The target is a transglycosylase SLT domain-containing protein from Alphaproteobacteria, possibly just one domain of it: MKRAVLSAVAGLASLFLTATAQAKIPGITPTTIRDCILAAAKVYREPPAVLLILLNVEGGTLGAVSENSNATVDIGPMQVNQIWIPAVAAHWHASRQATFLALRDNFCANVEAGAWILRQGLDEANGDLWGGVAFYHSHTPEYQRRYLLAVLKQALRLEQSARQPAAGARESSITADTTSNGSGG

The starting binder is a nanobody, numbered sequentially along its chain: QVQLQESGGGLVQPGGSLRLSCAASGSISSPNNMGWYRQTPGNQRELVATIIPAGIPIYADSLKGRFTISRENAENTVYLQMNSLKPEDTAIYYCKYVSRRRGGGAYVYWGQGTQVTVSS

All structures and effects on binding described here are computed predictions, not laboratory measurements.

## Variant 1: P53D/R100L

In the binder's CDR2, Pro53 grazes the target's Val43 and Glu112, while Arg100 in CDR3 hydrogen-bonds to the backbone of target His91. Replacing them with aspartate and leucine is expected to hurt binding.

The variant cannot be placed reliably on the target. Leucine has no side-chain hydrogen bond to offer, and aspartate could be repelled by Glu112, but the two effects cannot be separated. The starting design remains the running best.

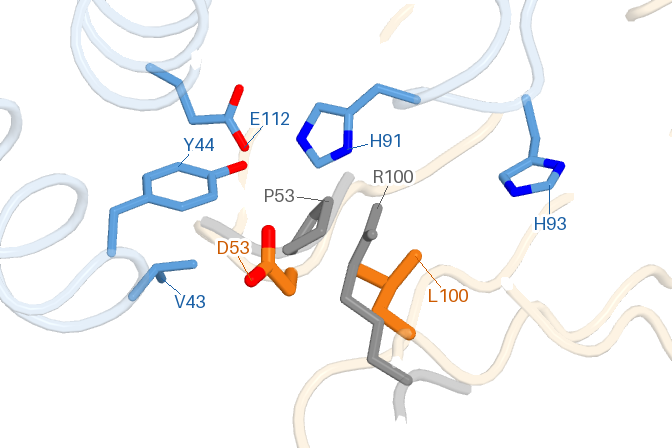
P53D/R100L is superimposed on the earlier design near target Val43, His91 and Glu112, with old side chains in gray, new ones in orange and target residues in blue. Throughout, dashed lines are the polar contacts of just the one model drawn; the text goes by what most predictions agree on, which may be fewer bonds.

## Variant 2: V98N/V108N

Two CDR3 valines become asparagines. Val98 rests against target His93, and Val108 just reaches the same residue. The pair is predicted to diminish binding.

No dependable binding position emerges. Polar amides may be poor replacements for the nonpolar surface beside the histidine ring, though either substitution could be responsible.

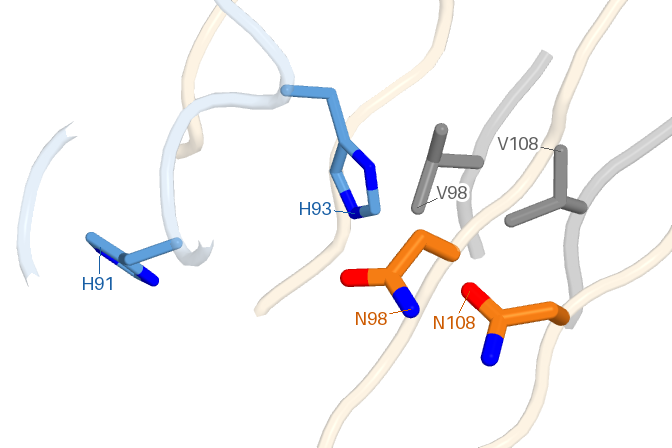
V98N/V108N is shown with target His91 and His93.

## Variant 3: I58A

Ile58 in CDR2 lies against the target's Trp92, Ala98 and Ala102. Trimming it to alanine is predicted to be harmful.

The placement of the binder becomes uncertain. A lone methyl group probably cannot fill the hydrophobic space that isoleucine occupies between these helical residues.

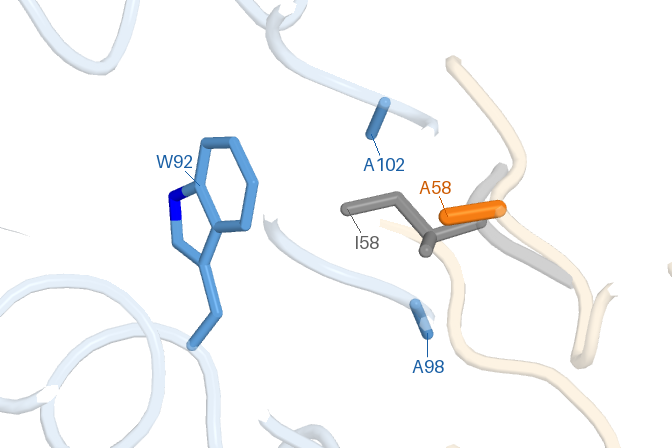
I58A is superimposed on the earlier design beside target Trp92, Ala98 and Ala102.

## Variant 4: I56M

Nearby in CDR2, Ile56 sits on a target helix, touching Cys108, Ala109 and Glu112. Methionine here is expected to hurt.

This variant also lacks a trustworthy pose. Methionine is hydrophobic too, but longer and more flexible, which suggests that the compact, branched shape of isoleucine matters.

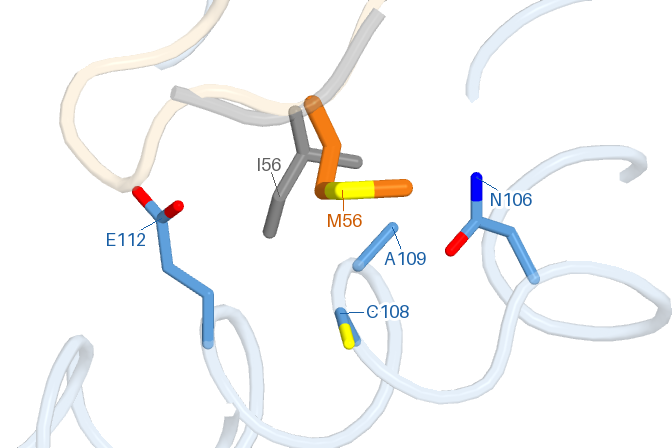
I56M appears with target Asn106, Cys108, Ala109 and Glu112.

## Variant 5: G55D

Gly55 in CDR2 has no lasting contact with the target. Changing it to aspartate is predicted to boost binding.

Asp55 makes no lasting contact either, and the neighboring binder residue Ala54 loses touch with target Glu112. The contacts do not explain the gain, although replacing a flexible glycine might steady the loop. G55D is carried forward in the running best.

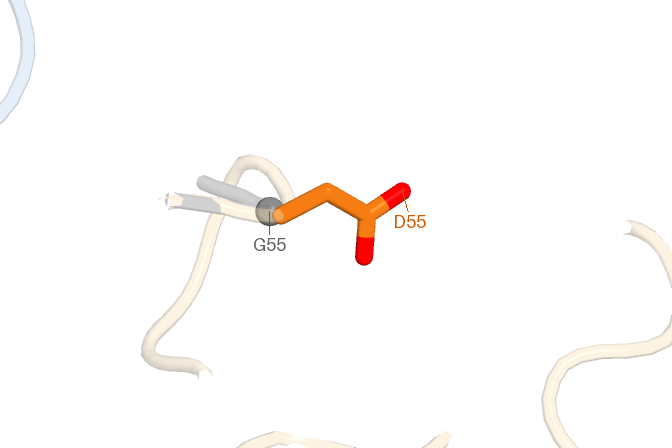
G55D is shown with no target residue close enough to draw.

## Variant 6: N32D/R101Y

Neither Asn32 in CDR1 nor Arg101 in CDR3 engages the target consistently. Swapping them for aspartate and tyrosine is expected to help.

The new residues also stay clear of the target. Both lower the binder's net charge, and loop shape may change too, but the cause is unclear and neither can take the credit alone. Both join the running best.

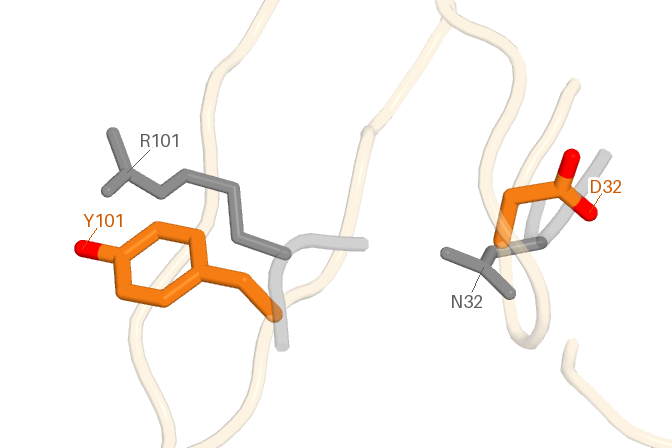
N32D/R101Y is shown with no target residue within drawing range.

## Variant 7: A106K

Ala106 in the binder's CDR3 brushes target His93. With lysine in its place, binding is predicted to diminish.

Lys106 makes only glancing contact with target Ala90 and His93. A long, charged side chain may be costly to hold at the edge of the interface when it finds no acidic partner.

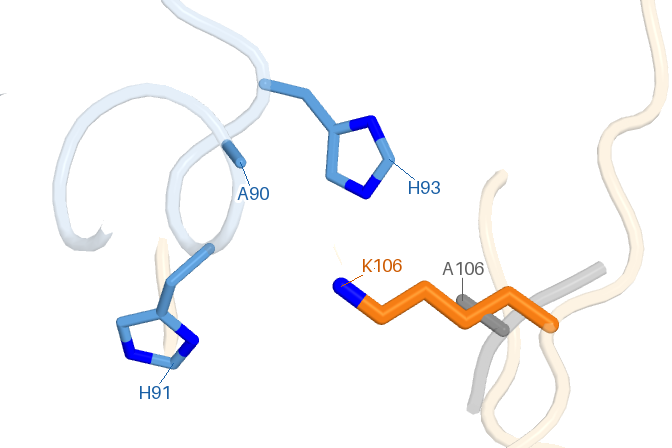
A106K is shown beside target Ala90, His91 and His93.

## Variant 8: I58V/V108H

In the running best, Ile58 leans on target Trp92 and Ala102, and Val108 lightly touches target His93. Valine at 58 together with histidine at 108 is predicted to be harmful.

Val58 keeps the same partners, and His108 makes fuller contact with target His93, so the contacts offer no clear explanation. A looser fit from the smaller valine would agree with I58A, but the histidine could equally be at fault.

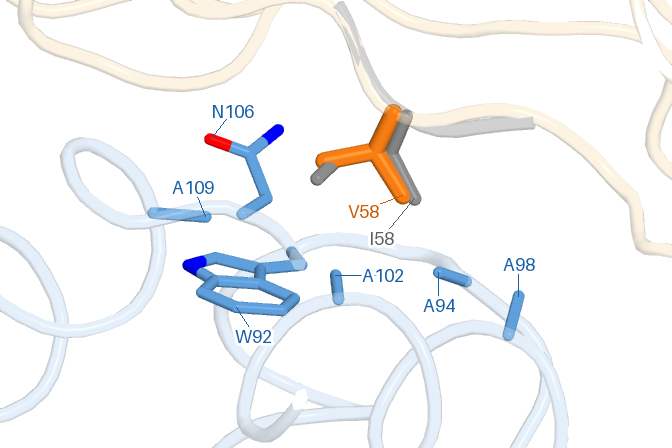
The I58V substitution is shown among target residues including Trp92, Ala98 and Ala102.

## Variant 9: P53N

The binder's Pro53 now skims the target's Val43, Tyr44, His91 and Glu112. Substituting asparagine is expected to hurt binding badly.

The nanobody adopts a different pose, in which Asn53 hydrogen-bonds to the side chain and backbone of target Gln82. Proline restricts the backbone, so it may hold CDR2 in the shape that the original site requires. Even a lightly touching residue can matter a great deal.

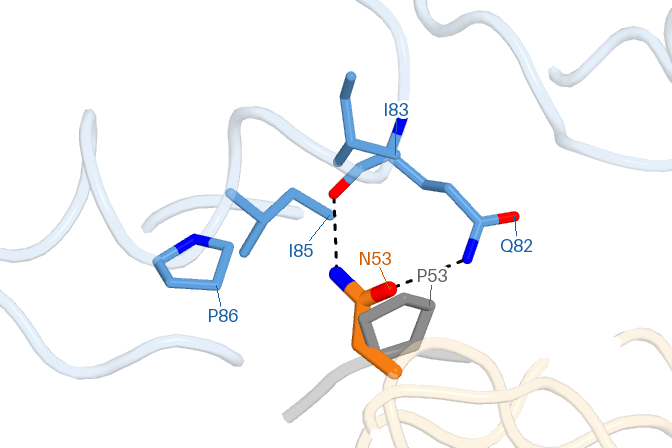
P53N is shown with the two binders superimposed, near target Gln82, Ile83, Ile85 and Pro86.

## Variant 10: R100E

The binder's Arg100 lies along target His91 and hydrogen-bonds to both its backbone and its side chain. Reversing the charge with glutamate is predicted to be harmless, though no improvement.

Glu100 still touches His91 and bonds to its side chain, while the backbone bond disappears, as does the contact between binder Pro31 and target Val43. Positive charge therefore seems unnecessary here. The running best keeps its arginine.

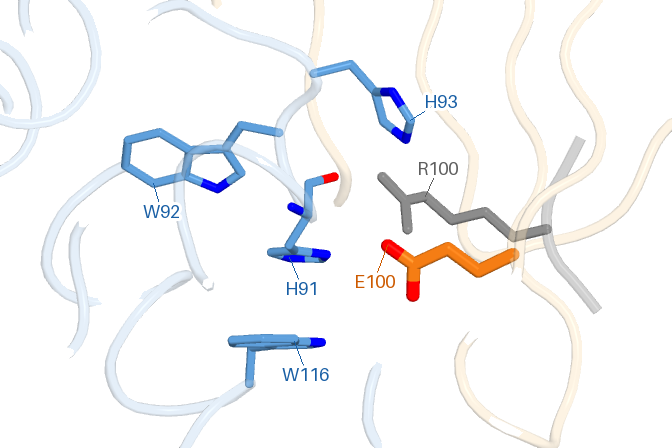
R100E appears with target His91, Trp92, His93 and Trp116.

## Variant 11: P53L/V98L

Leucine replaces both Pro53, which skims the target around Val43 and Glu112, and Val98, which rests on target His93. Together they are predicted to diminish binding sharply.

No reliable complex results. Losing the proline could be enough, judging by P53N, although a larger side chain at 98 might also crowd His93.

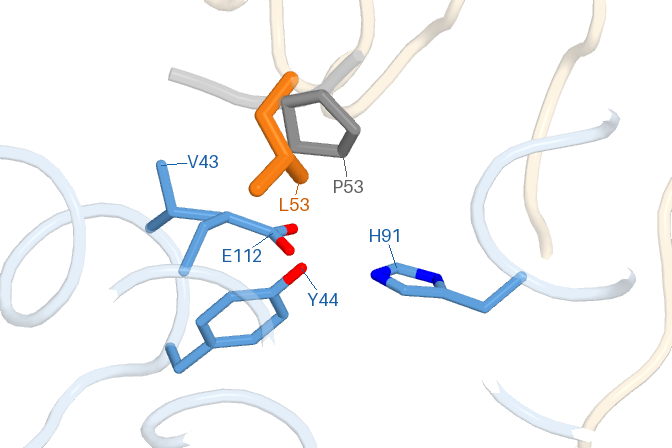
The P53L substitution is superimposed on the earlier design near target Val43, Tyr44, His91 and Glu112.

## Variant 12: Y59L

Tyr59, at the end of CDR2, has only a faint contact with target Ala98. Leucine at this position is expected to hurt.

Leu59 has no consistent contact with the target. So little is lost directly that the aromatic ring may matter more for supporting the binder's own structure around Ile58.

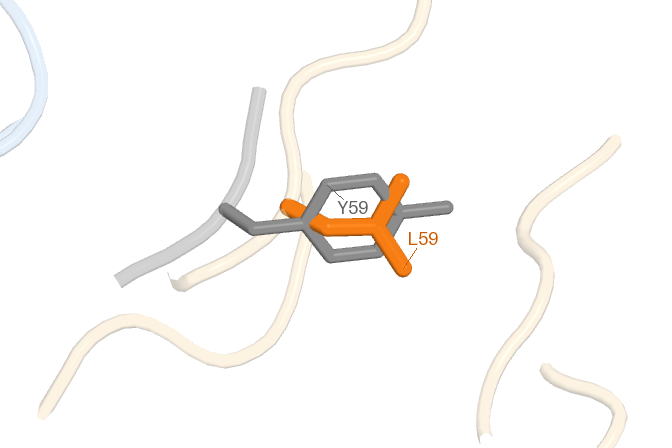
Y59L is shown with no target residue near enough to include.

## Variant 13: R100Y

Arg100, which lies against target His91 and hydrogen-bonds to it, now becomes tyrosine. This is predicted to boost binding greatly.

Tyr100 retains the bond to the His91 backbone and the close contact with that residue. The bond to the histidine side chain is lost, and binder Ile58 no longer reaches target Ala102. Since arginine and glutamate perform alike, the gain plausibly comes from a rigid aromatic ring that fits against the histidine while still offering a hydroxyl group. R100Y enters the running best.

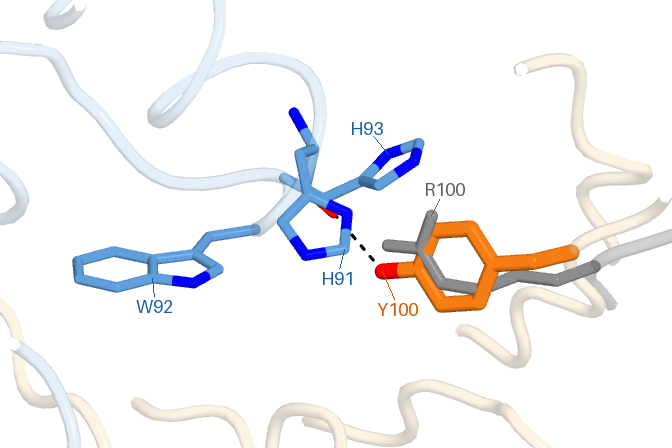
R100Y is shown with target His91, Trp92 and His93.

## Variant 14: S30D/P31R

In CDR1, Ser30 has no regular target partner, while Pro31 sits against target Val43. Aspartate and arginine at these positions are predicted to be very harmful.

The binder no longer has a well-defined position. Arginine removes a rigid, nonpolar contact and may bring positive charge near target Arg45, but a contribution from Asp30 cannot be excluded.

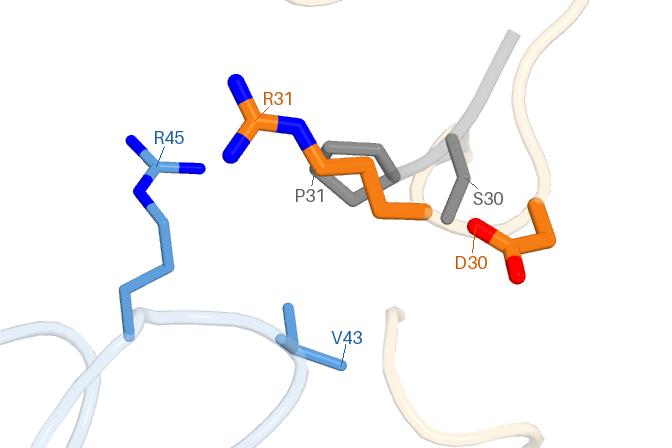
S30D/P31R is shown near target Val43 and Arg45.

## Variant 15: A106T

The binder's Ala106, in light contact with target His93, becomes threonine. Binding is expected to stay about the same.

Thr106 gains a hydrogen bond to His93, which may merely replace bonds to water. This position seems to accept a small polar residue better than lysine, but the running best keeps alanine.

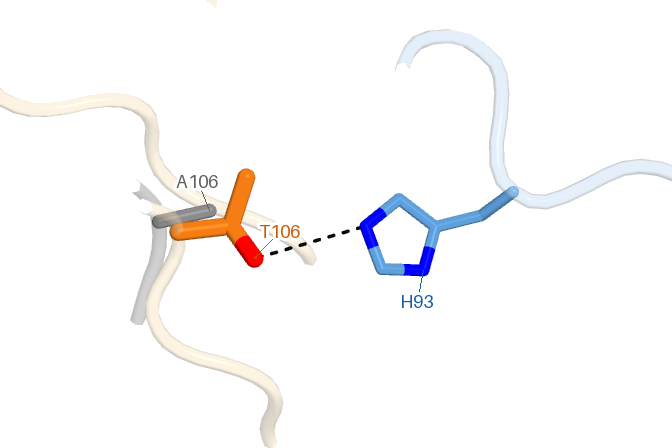
A106T is shown next to target His93.

## Variant 16: I56R/A106F

Arginine replaces Ile56, which covers target Cys108, Ala109 and Glu112, and phenylalanine replaces Ala106 at the edge of target His93. The combination is expected to hurt considerably.

There is no convincing pose, despite the possibility of pairing arginine with Glu112. The earlier I56M and A106K results suggest that both positions accommodate long side chains poorly, so either substitution or both may contribute.

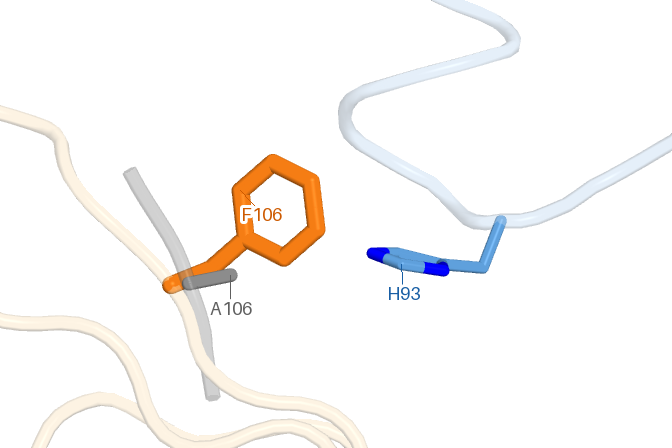
The A106F substitution is superimposed on the earlier design beside target His93.

## Variant 17: P31I/N33T

In CDR1, Pro31 contacts target Val43, and Asn33 hydrogen-bonds to the backbone of target Trp92. Changing them to isoleucine and threonine is predicted to diminish binding severely.

The variant's position on the target is uncertain. Threonine may be too short to reproduce the asparagine's bond, and isoleucine lacks proline's backbone constraint. Their separate effects are unknown.

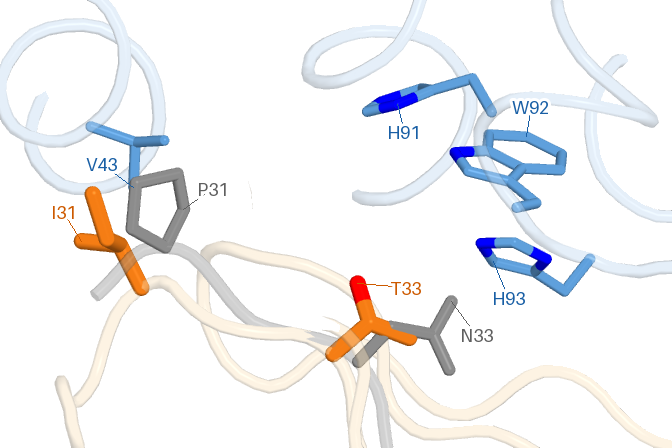
P31I/N33T appears with target Val43, His91, Trp92 and His93.

## The resulting design

The best design overall is variant 13, which carries N32D/G55D/R100Y/R101Y. It has a confidently modelled interface and is predicted to bind much better than the starting nanobody.

Its sequence is: QVQLQESGGGLVQPGGSLRLSCAASGSISSPDNMGWYRQTPGNQRELVATIIPADIPIYADSLKGRFTISRENAENTVYLQMNSLKPEDTAIYYCKYVSYYRGGGAYVYWGQGTQVTVSS

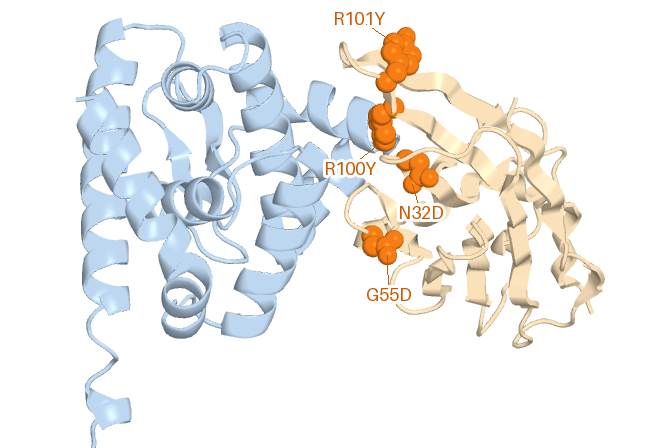
The whole final complex shows the target in pale blue and the binder in pale orange, with side chains that differ from the start as orange spheres.

## What this target wants

The predictions favor a binder that surrounds the target's His91, Trp92 and His93. An aromatic residue able to hydrogen-bond suits binder position 100, with tyrosine against His91 the best of those tried. Binder Asn33 and Tyr37 bond to the backbone of Trp92 and His93, respectively, while binder Lys96 and Val98 engage the His93 side chain.

Branched hydrophobic residues are favored in CDR2. Ile52 and Ile58 meet target Trp92, and Ile56 covers the helix bearing Cys108, Ala109 and Glu112. Around them, binder Pro31 touches target Val43, Ala54 touches Ala39, and the Pro57 backbone bonds to Asn106. From the binder's framework, Leu47 and Asp61 reach target Ala94 and Leu101. Binder Arg102 remains near the like-charged target Arg45, and no variant tests changing it.

The predictions also favor keeping Asp55 and the Asp32/Tyr101 pair, although they make no steady target contact. They argue against replacing Pro53 or Tyr59, shrinking Ile58, or putting long side chains at binder positions 56 and 106. Changes to Pro31, Asn33, Val98 and Val108 look risky too, though these were tried only in paired substitutions. An added hydrogen bond alone is no assurance of better predicted binding.